The target is a tetratricopeptide repeat-containing protein from Reichenbachiella.

Target sequence: MKSLNILIVFVIAATFANAQNKKYIKTMESSIPTIYQAESIADLDASANKFDRIGQAEADQWEPYYYASLSYVFKAFRIEDLQAKDQILDQALVVLGKASTLSENNSEIIALQGFINMIKIGVDPGTRGQTLSPKIMADYGKALKLDPNNPRANLFMGQMLYGTAQFFGTGVDDACALVDKSIMLFESEKPASSIAPSWGLPSAQQYKKQCETALAKAETQE

Starting nanobody, numbered sequentially along its chain: QVQLQESGGGLEQPGGSLRLSCATSGVLSDFNLMGWYRQAPGKQRELVATFLYFLPFNYADFVEGRFTISRDNAKNTVYLQMNGLRPEDTAVYYCHAIKKPPGTLRGYSYWGQGTQVTVSS

Backbone model:
Amino acid sequence: MKSLNILIVFVIAATFANAQNKKYIKTMESSIPTIYQAESIADLDASANKFDRIGQAEADQWEPYYYASLSYVFKAFRIEDLQAKDQILDQALVVLGKASTLSENNSEIIALQGFINMIKIGVDPGTRGQTLSPKIMADYGKALKLDPNNPRANLFMGQMLYGTAQFFGTGVDDACALVDKSIMLFESEKPASSIAPSWGLPSAQQYKKQCETALAKAETQE
Amino acid sequence: QVQLQESGGGLEQPGGSLRLSCATSGVLSDFNLMGWYRQAPGKQRELVATFLYFLPFNYADFVEGRFTISRDNAKNTVYLQMNGLRPEDTAVYYCHAIKKPPGTLRGYSYWGQGTQVTVSS
Repeated sequence: MKSLNILIVFVIAATFANAQNKKYIKTMESSIPTIYQAESIADLDASANKFDRIGQAEADQWEPYYYASLSYVFKAFRIEDLQAKDQILDQALVVLGKASTLSENNSEIIALQGFINMIKIGVDPGTRGQTLSPKIMADYGKALKLDPNNPRANLFMGQMLYGTAQFFGTGVDDACALVDKSIMLFESEKPASSIAPSWGLPSAQQYKKQCETALAKAETQE
Repeated sequence: QVQLQESGGGLEQPGGSLRLSCATSGVLSDFNLMGWYRQAPGKQRELVATFLYFLPFNYADFVEGRFTISRDNAKNTVYLQMNGLRPEDTAVYYCHAIKKPPGTLRGYSYWGQGTQVTVSS
């Protein structure tokens, strides 16, 4: 009787934990598309707030904080005012820091951190180019060391090398090789779960067109 | 005073192509943001594509890979290559730039006069 009661309690606890996890996954699956379907800044604010609340309720899950950060990144894309853009990118870094404490050595989190800092260089390149560039390169290098097949990290490194080449007036061949690699990786990507990061292919495809234009122009000028 | 001058608009068939140019009076590396907006009759002006500094940064969803922003630093010119044109792309296309002084994040906005793009239906 006592062994059977202990087994019944264990089975009930396991079915309850499984039901709560299924609810969490279902909520995340319905919430993640709102970032990509947003039509306004208000939609992205709502997405960021929702993911932050999910992260507070699910204390050991890193993904809600990752997507709260991503919501802020997409908001920053829509803002022209440089000071407001920079403040939103700071918010993205703060909330991404919460994801980092929950999942150490996470290639996706580290890649997004590097990406946010790369945008922050573009906001104030004269002040930030020397201070942020080594950190960004270290982040992308670490993300790729942890997962060489991360299509987002390959794309982001390609974008960084592209901007660097444009700044110094050098060729974009190395940058564009990474963009090509990222597209191949996006097309074969099998995300670890239904809520794992899987975004970025349209951006990579657009960046390939950037590369084609730049490489064709360099050939005619040589 | 920054001056932006668009060119390259015109009438095109569905599926056709146009290349818009924006010549600047300043050096392209001085701009924090630069790109293209459009305004259809009776509609609000909307983003098409931007650079953030040297980075191709943002494309509107309606672009769907059909348009490519590019730049020529030696000519101080930004381009919008428009392929697969649709009647819905009919609008005035504006060049836009933001430049900030050193020591502040306060940017100043500059707009070109616009160039008309018309895609027959």

All structures and binding effects here are computed predictions, not experimental observations.

## Round 1: L55N and K100L

With L55N in CDR2 and K100L in CDR3, predicted affinity falls sharply. In the starting design, L55 only grazes the target's M118, Q159, G163 and Y207, while K100 lies against target L82 and forms a salt bridge with D124. The variant cannot be placed reliably on the target, and this round does not separate the two swaps. The starting nanobody remains the working design.

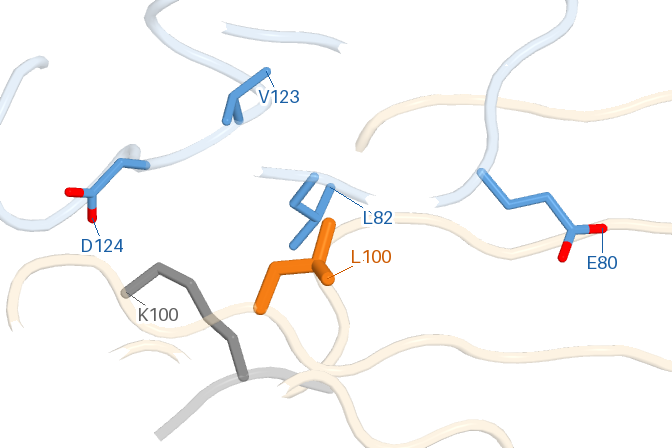
K100L overlaid on the earlier pose, with the old side chain gray, the new one orange, and target E80, L82, V123 and D124 blue. Each close-up shows one of several predicted models, with close polar atoms joined by dashes; a bond that most other predictions lack is treated as absent in the text.

## Round 2: K100I

K100I alone is predicted to bind far worse. Isoleucine is hydrophobic, like the lysine stem, but has no charge to pair with target D124. No dependable pose emerges, so blaming the missing salt bridge is an inference. K100 stays.

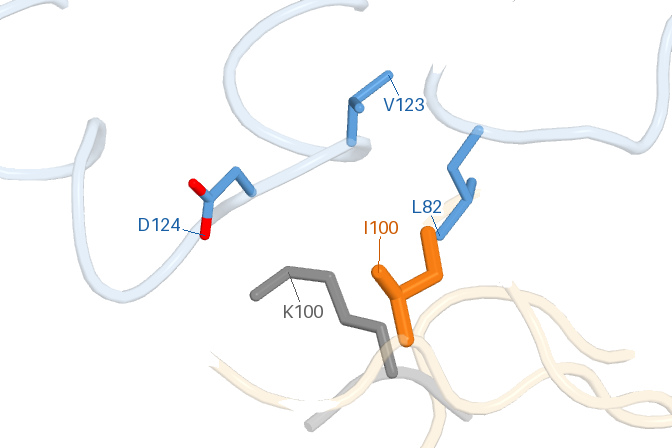
K100I on the earlier pose, beside target L82, V123 and D124.

## Round 3: Y59L

The CDR2 swap Y59L underperforms in silico and is dropped. Tyrosine rests against target Q206 and hydrogen-bonds to Q210; leucine, lacking a hydroxyl, meets target F77 and R78 instead. Elsewhere, binder Y37 loses its hydrogen bond to target E80, and binder F54 trades target Q166 and F167 for G163 and a backbone hydrogen bond to Y207. The new contacts apparently do not repay the losses.

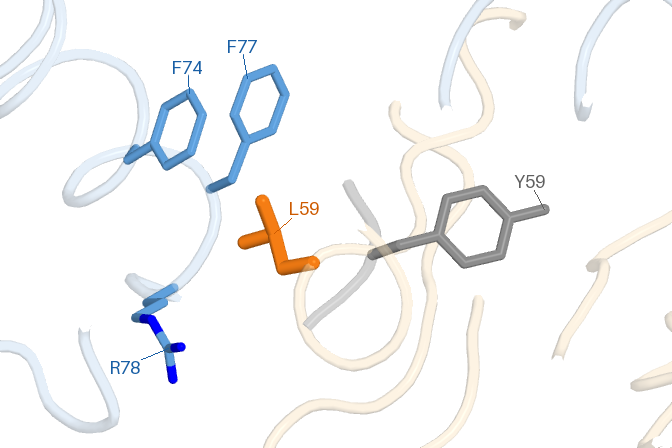
Y59L near target F74, F77 and R78, with the old binder laid onto the new pose.

## Round 4: L55V and P56M

Together, L55V and P56M in CDR2 are predicted to destabilize the complex. V55 settles against target M118, and its backbone hydrogen-bonds to Y207. Where P56 meets target Y162, Y207 and Q210, M56 turns toward F77 and F115, and binder F57 moves from target F77 to Y207 and Q210. These contacts do not clearly explain the decline. Neither swap is kept.

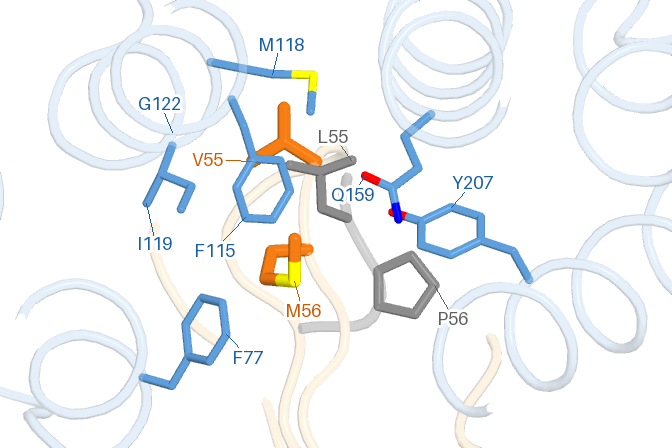
L55V and P56M among target F77, F115, M118 and Y207, with the old binder laid onto the new pose.

## Round 5: L52E and K100Q

Predicted affinity falls steeply when L52E in CDR2 accompanies K100Q. L52 sits against target I119 and G122, a nonpolar surface likely to disfavor a carboxylate, and neutral glutamine cannot reproduce the salt bridge to target D124. The variant's placement is uncertain, and either swap could be responsible. Both are discarded.

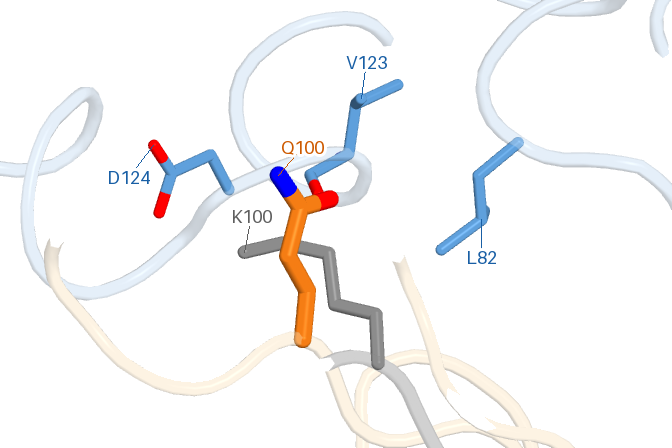
K100Q with target L82, V123 and D124.

## Round 6: Y59W and L105I

Pairing Y59W with the CDR3 swap L105I gives a design that underperforms badly in silico. Tryptophan adds bulk and removes the hydroxyl where Y59 meets target Q206 and Q210. Isoleucine branches closer to the backbone than L105, which touches target Q83, D86 and D124. Either shape may fit poorly, but there is no trustworthy pose to inspect. The working design is unchanged.

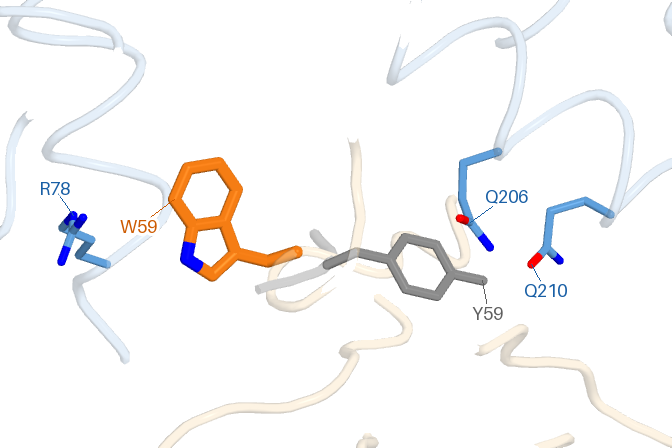
Y59W superimposed on the earlier pose, near target R78, Q206 and Q210.

## Round 7: K100E

K100E is predicted to destabilize the complex severely and is rejected. It puts a negative charge where lysine pairs with the target's acidic D124, and no clear binding arrangement results. Repulsion may contribute, but uncharged isoleucine also fares far worse than lysine, so loss of the positive charge is the simpler inference.

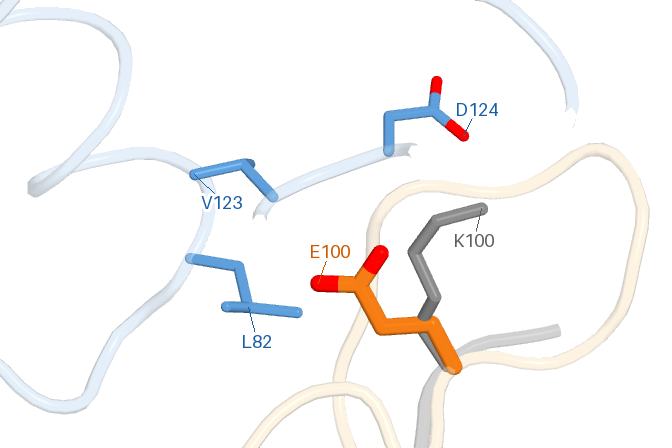
K100E placed on the earlier pose, with target L82, V123 and D124.

## Round 8: L33E

With L33E in CDR1, the nanobody is predicted to bind much worse. Leucine leans on target E80, whereas glutamate forms a salt bridge with target K85. Binder F54 also shifts from target Q166 and F167 to G163. In this design, the new ion pair seems insufficient to offset the lost packing, and L33 stays.

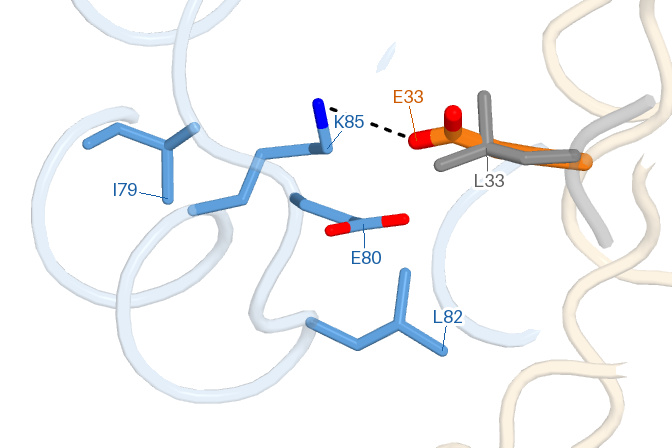
L33E among target I79, E80, L82 and K85.

## Round 9: Y53R

Y53R in CDR2 brings a large fall in predicted affinity. The tyrosine lies against target G122, P125 and F167, a surface that probably suits a flat ring better than a flexible, charged chain. The arginine's own contacts cannot be assigned with confidence. Y53 is retained.

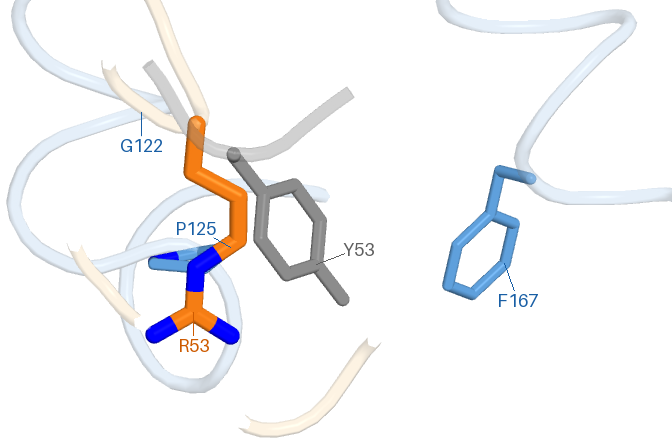
Y53R overlaid on the earlier pose, beside target G122, P125 and F167.

## Round 10: L55F and P56I

The combination of L55F and P56I outperforms the working design in silico. Where L55 makes only glancing contact, F55 nestles against target M118, I121, M160 and G163, with a backbone hydrogen bond to Y207. I56 leaves the proline's site for target F77, F115 and I119. Binder F57 gives up target F77 and takes over Y162 and Y207, while binder F54 adds target G163.

Round 4 shows a similar rearrangement with the opposite outcome. The difference may be that phenylalanine fills the hydrophobic surface better than valine, or that target Y162 stays covered, but neither swap is tested alone. Both enter the working design.

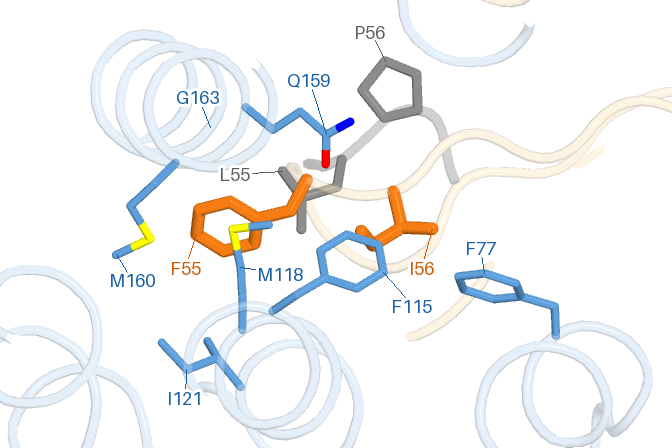
L55F and P56I with target F77, F115, M118, I121, M160 and G163.

## Round 11: L52G and G107L

Adding L52G and the CDR3 swap G107L is predicted to destabilize the complex greatly. Glycine removes the side chain that meets target I119 and G122, and leucine adds bulk where G107 just brushes target L82. A cavity and crowding are both plausible, though the pose is too uncertain to show either. Neither swap carries forward.

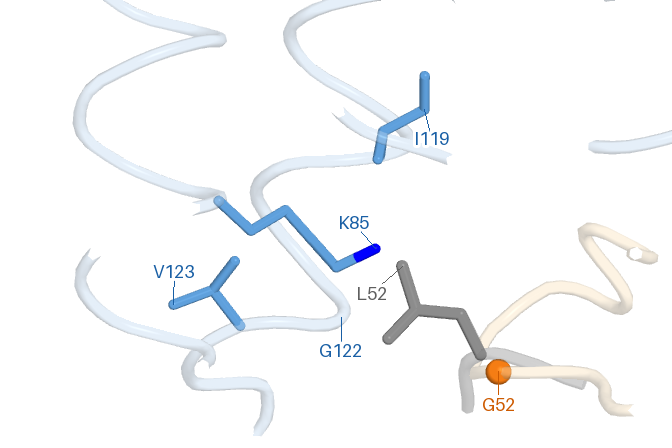
L52G with target K85, I119, G122 and V123.

## Round 12: N32Y

Predicted affinity falls with N32Y in CDR1. Asparagine touches target L82 and hydrogen-bonds to the backbone of G122 and V123; tyrosine exchanges all this for contact with target P125. A compact amide appears to suit those backbone groups better than a large ring, and N32 remains.

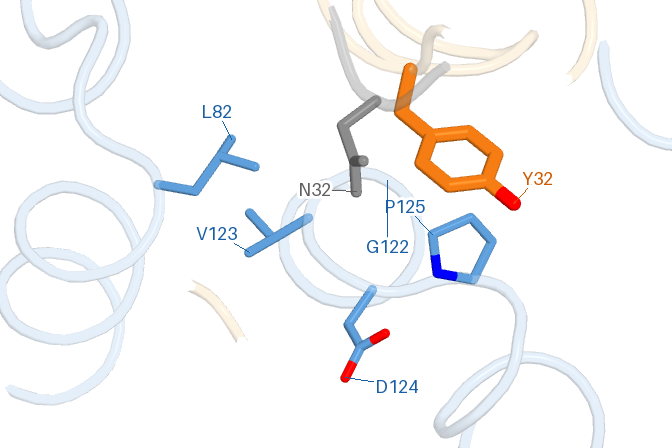
N32Y near target L82, G122, V123 and P125.

## Round 13: L33E with F55 and I56

Made on the current working design, L33E leaves predicted binding about the same. The leucine's contact with target E80 is lost again, and glutamate now only skims target K85. The contacts do not fully explain the contrast with round 8, although binder F54 loses no partners this time. The cost of this swap seems to depend on the CDR2 sequence. It is not adopted.

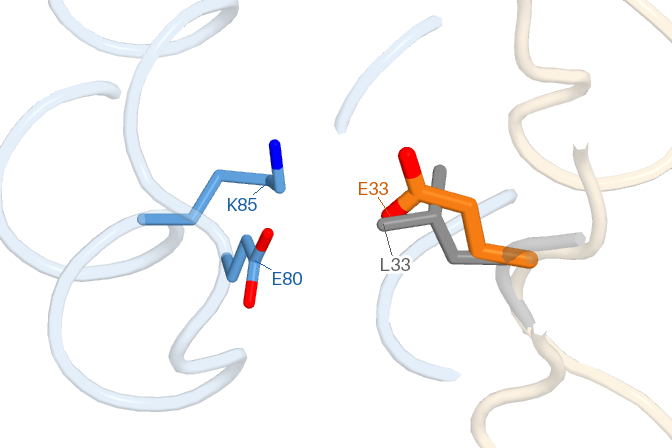
L33E beside target E80 and K85.

## Round 14: N32G and F57I

The variant carrying N32G and the CDR2 swap F57I underperforms by a wide margin in silico. Glycine lacks the amide that bonds to the target backbone at G122 and V123, and isoleucine lacks the ring that meets target Y162, Y207 and Q210. Either loss could matter, and the new interface is unresolved. Both swaps are set aside.

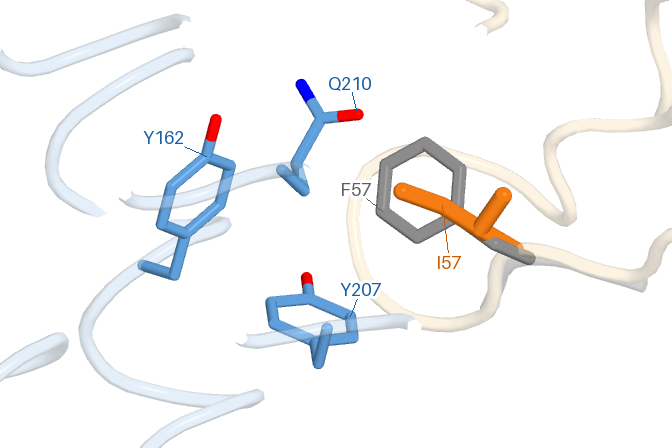
F57I with target Y162, Y207 and Q210.

## Round 15: L52F

L52F is predicted to stabilize the complex. Phenylalanine keeps the leucine's contacts with target I119 and G122 and extends to L82, K85 and V123, suggesting that the ring fills space leucine leaves open. Elsewhere, binder S29 reaches target F167, binder Y53 adds target I121, and binder H96 hydrogen-bonds to target E80. The swap joins the working design.

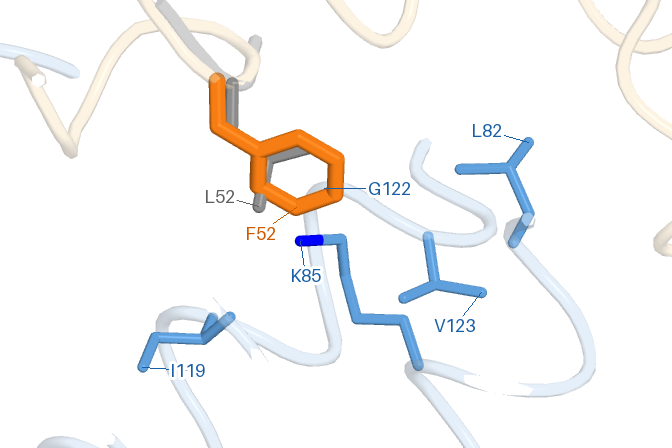
L52F among target L82, K85, I119, G122 and V123.

## The resulting design

The best design carries L52F, L55F and P56I. It has a confidently modelled interface and is predicted to bind far better than the starting nanobody.

Final sequence: QVQLQESGGGLEQPGGSLRLSCATSGVLSDFNLMGWYRQAPGKQRELVATFFYFFIFNYADFVEGRFTISRDNAKNTVYLQMNGLRPEDTAVYYCHAIKKPPGTLRGYSYWGQGTQVTVSS

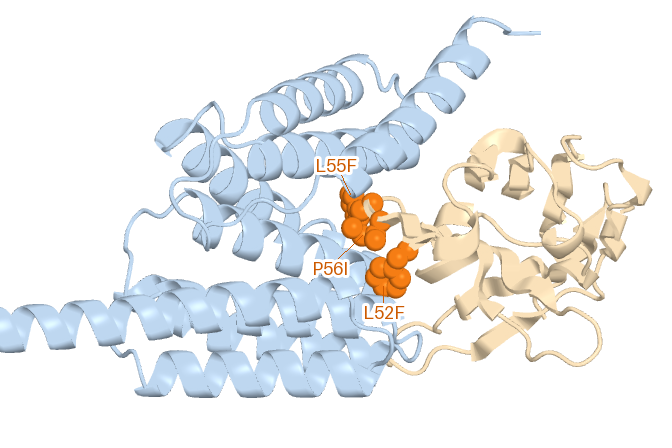
The final complex, with the target pale blue, the binder pale orange and the side chains that differ from the start as orange spheres.

## What this target wants

The predictions favor a hydrophobic, largely aromatic CDR2 spread across the target's helices. Binder F52 spans target L82 and I119, binder Y53 and F54 share target F167, and binder F57 meets target Y162 and Y207. Binder F55 and I56, supported only as a pair, cover the target patches around M118 and F115. Hydrophobicity alone seems insufficient there, since V55 with M56 underperforms.

Around this core, the predictions favor specific polar partners: lysine at binder position 100 for target D124, asparagine at 32 for the target backbone at G122 and V123, and tyrosine at 59 for target Q210. Framework residues Y37 and D72 add polar links to target E80 and K217, though neither is varied.

The single swaps argue against removing or reversing the charge at 100, and against arginine at 53, leucine at 59 or tyrosine at 32. Glutamate at 33 is neutral at best, and costly even when it forms a salt bridge. Glycine or glutamate at 52 and loss of the ring at 57 also look unfavorable, but that evidence comes only from paired swaps.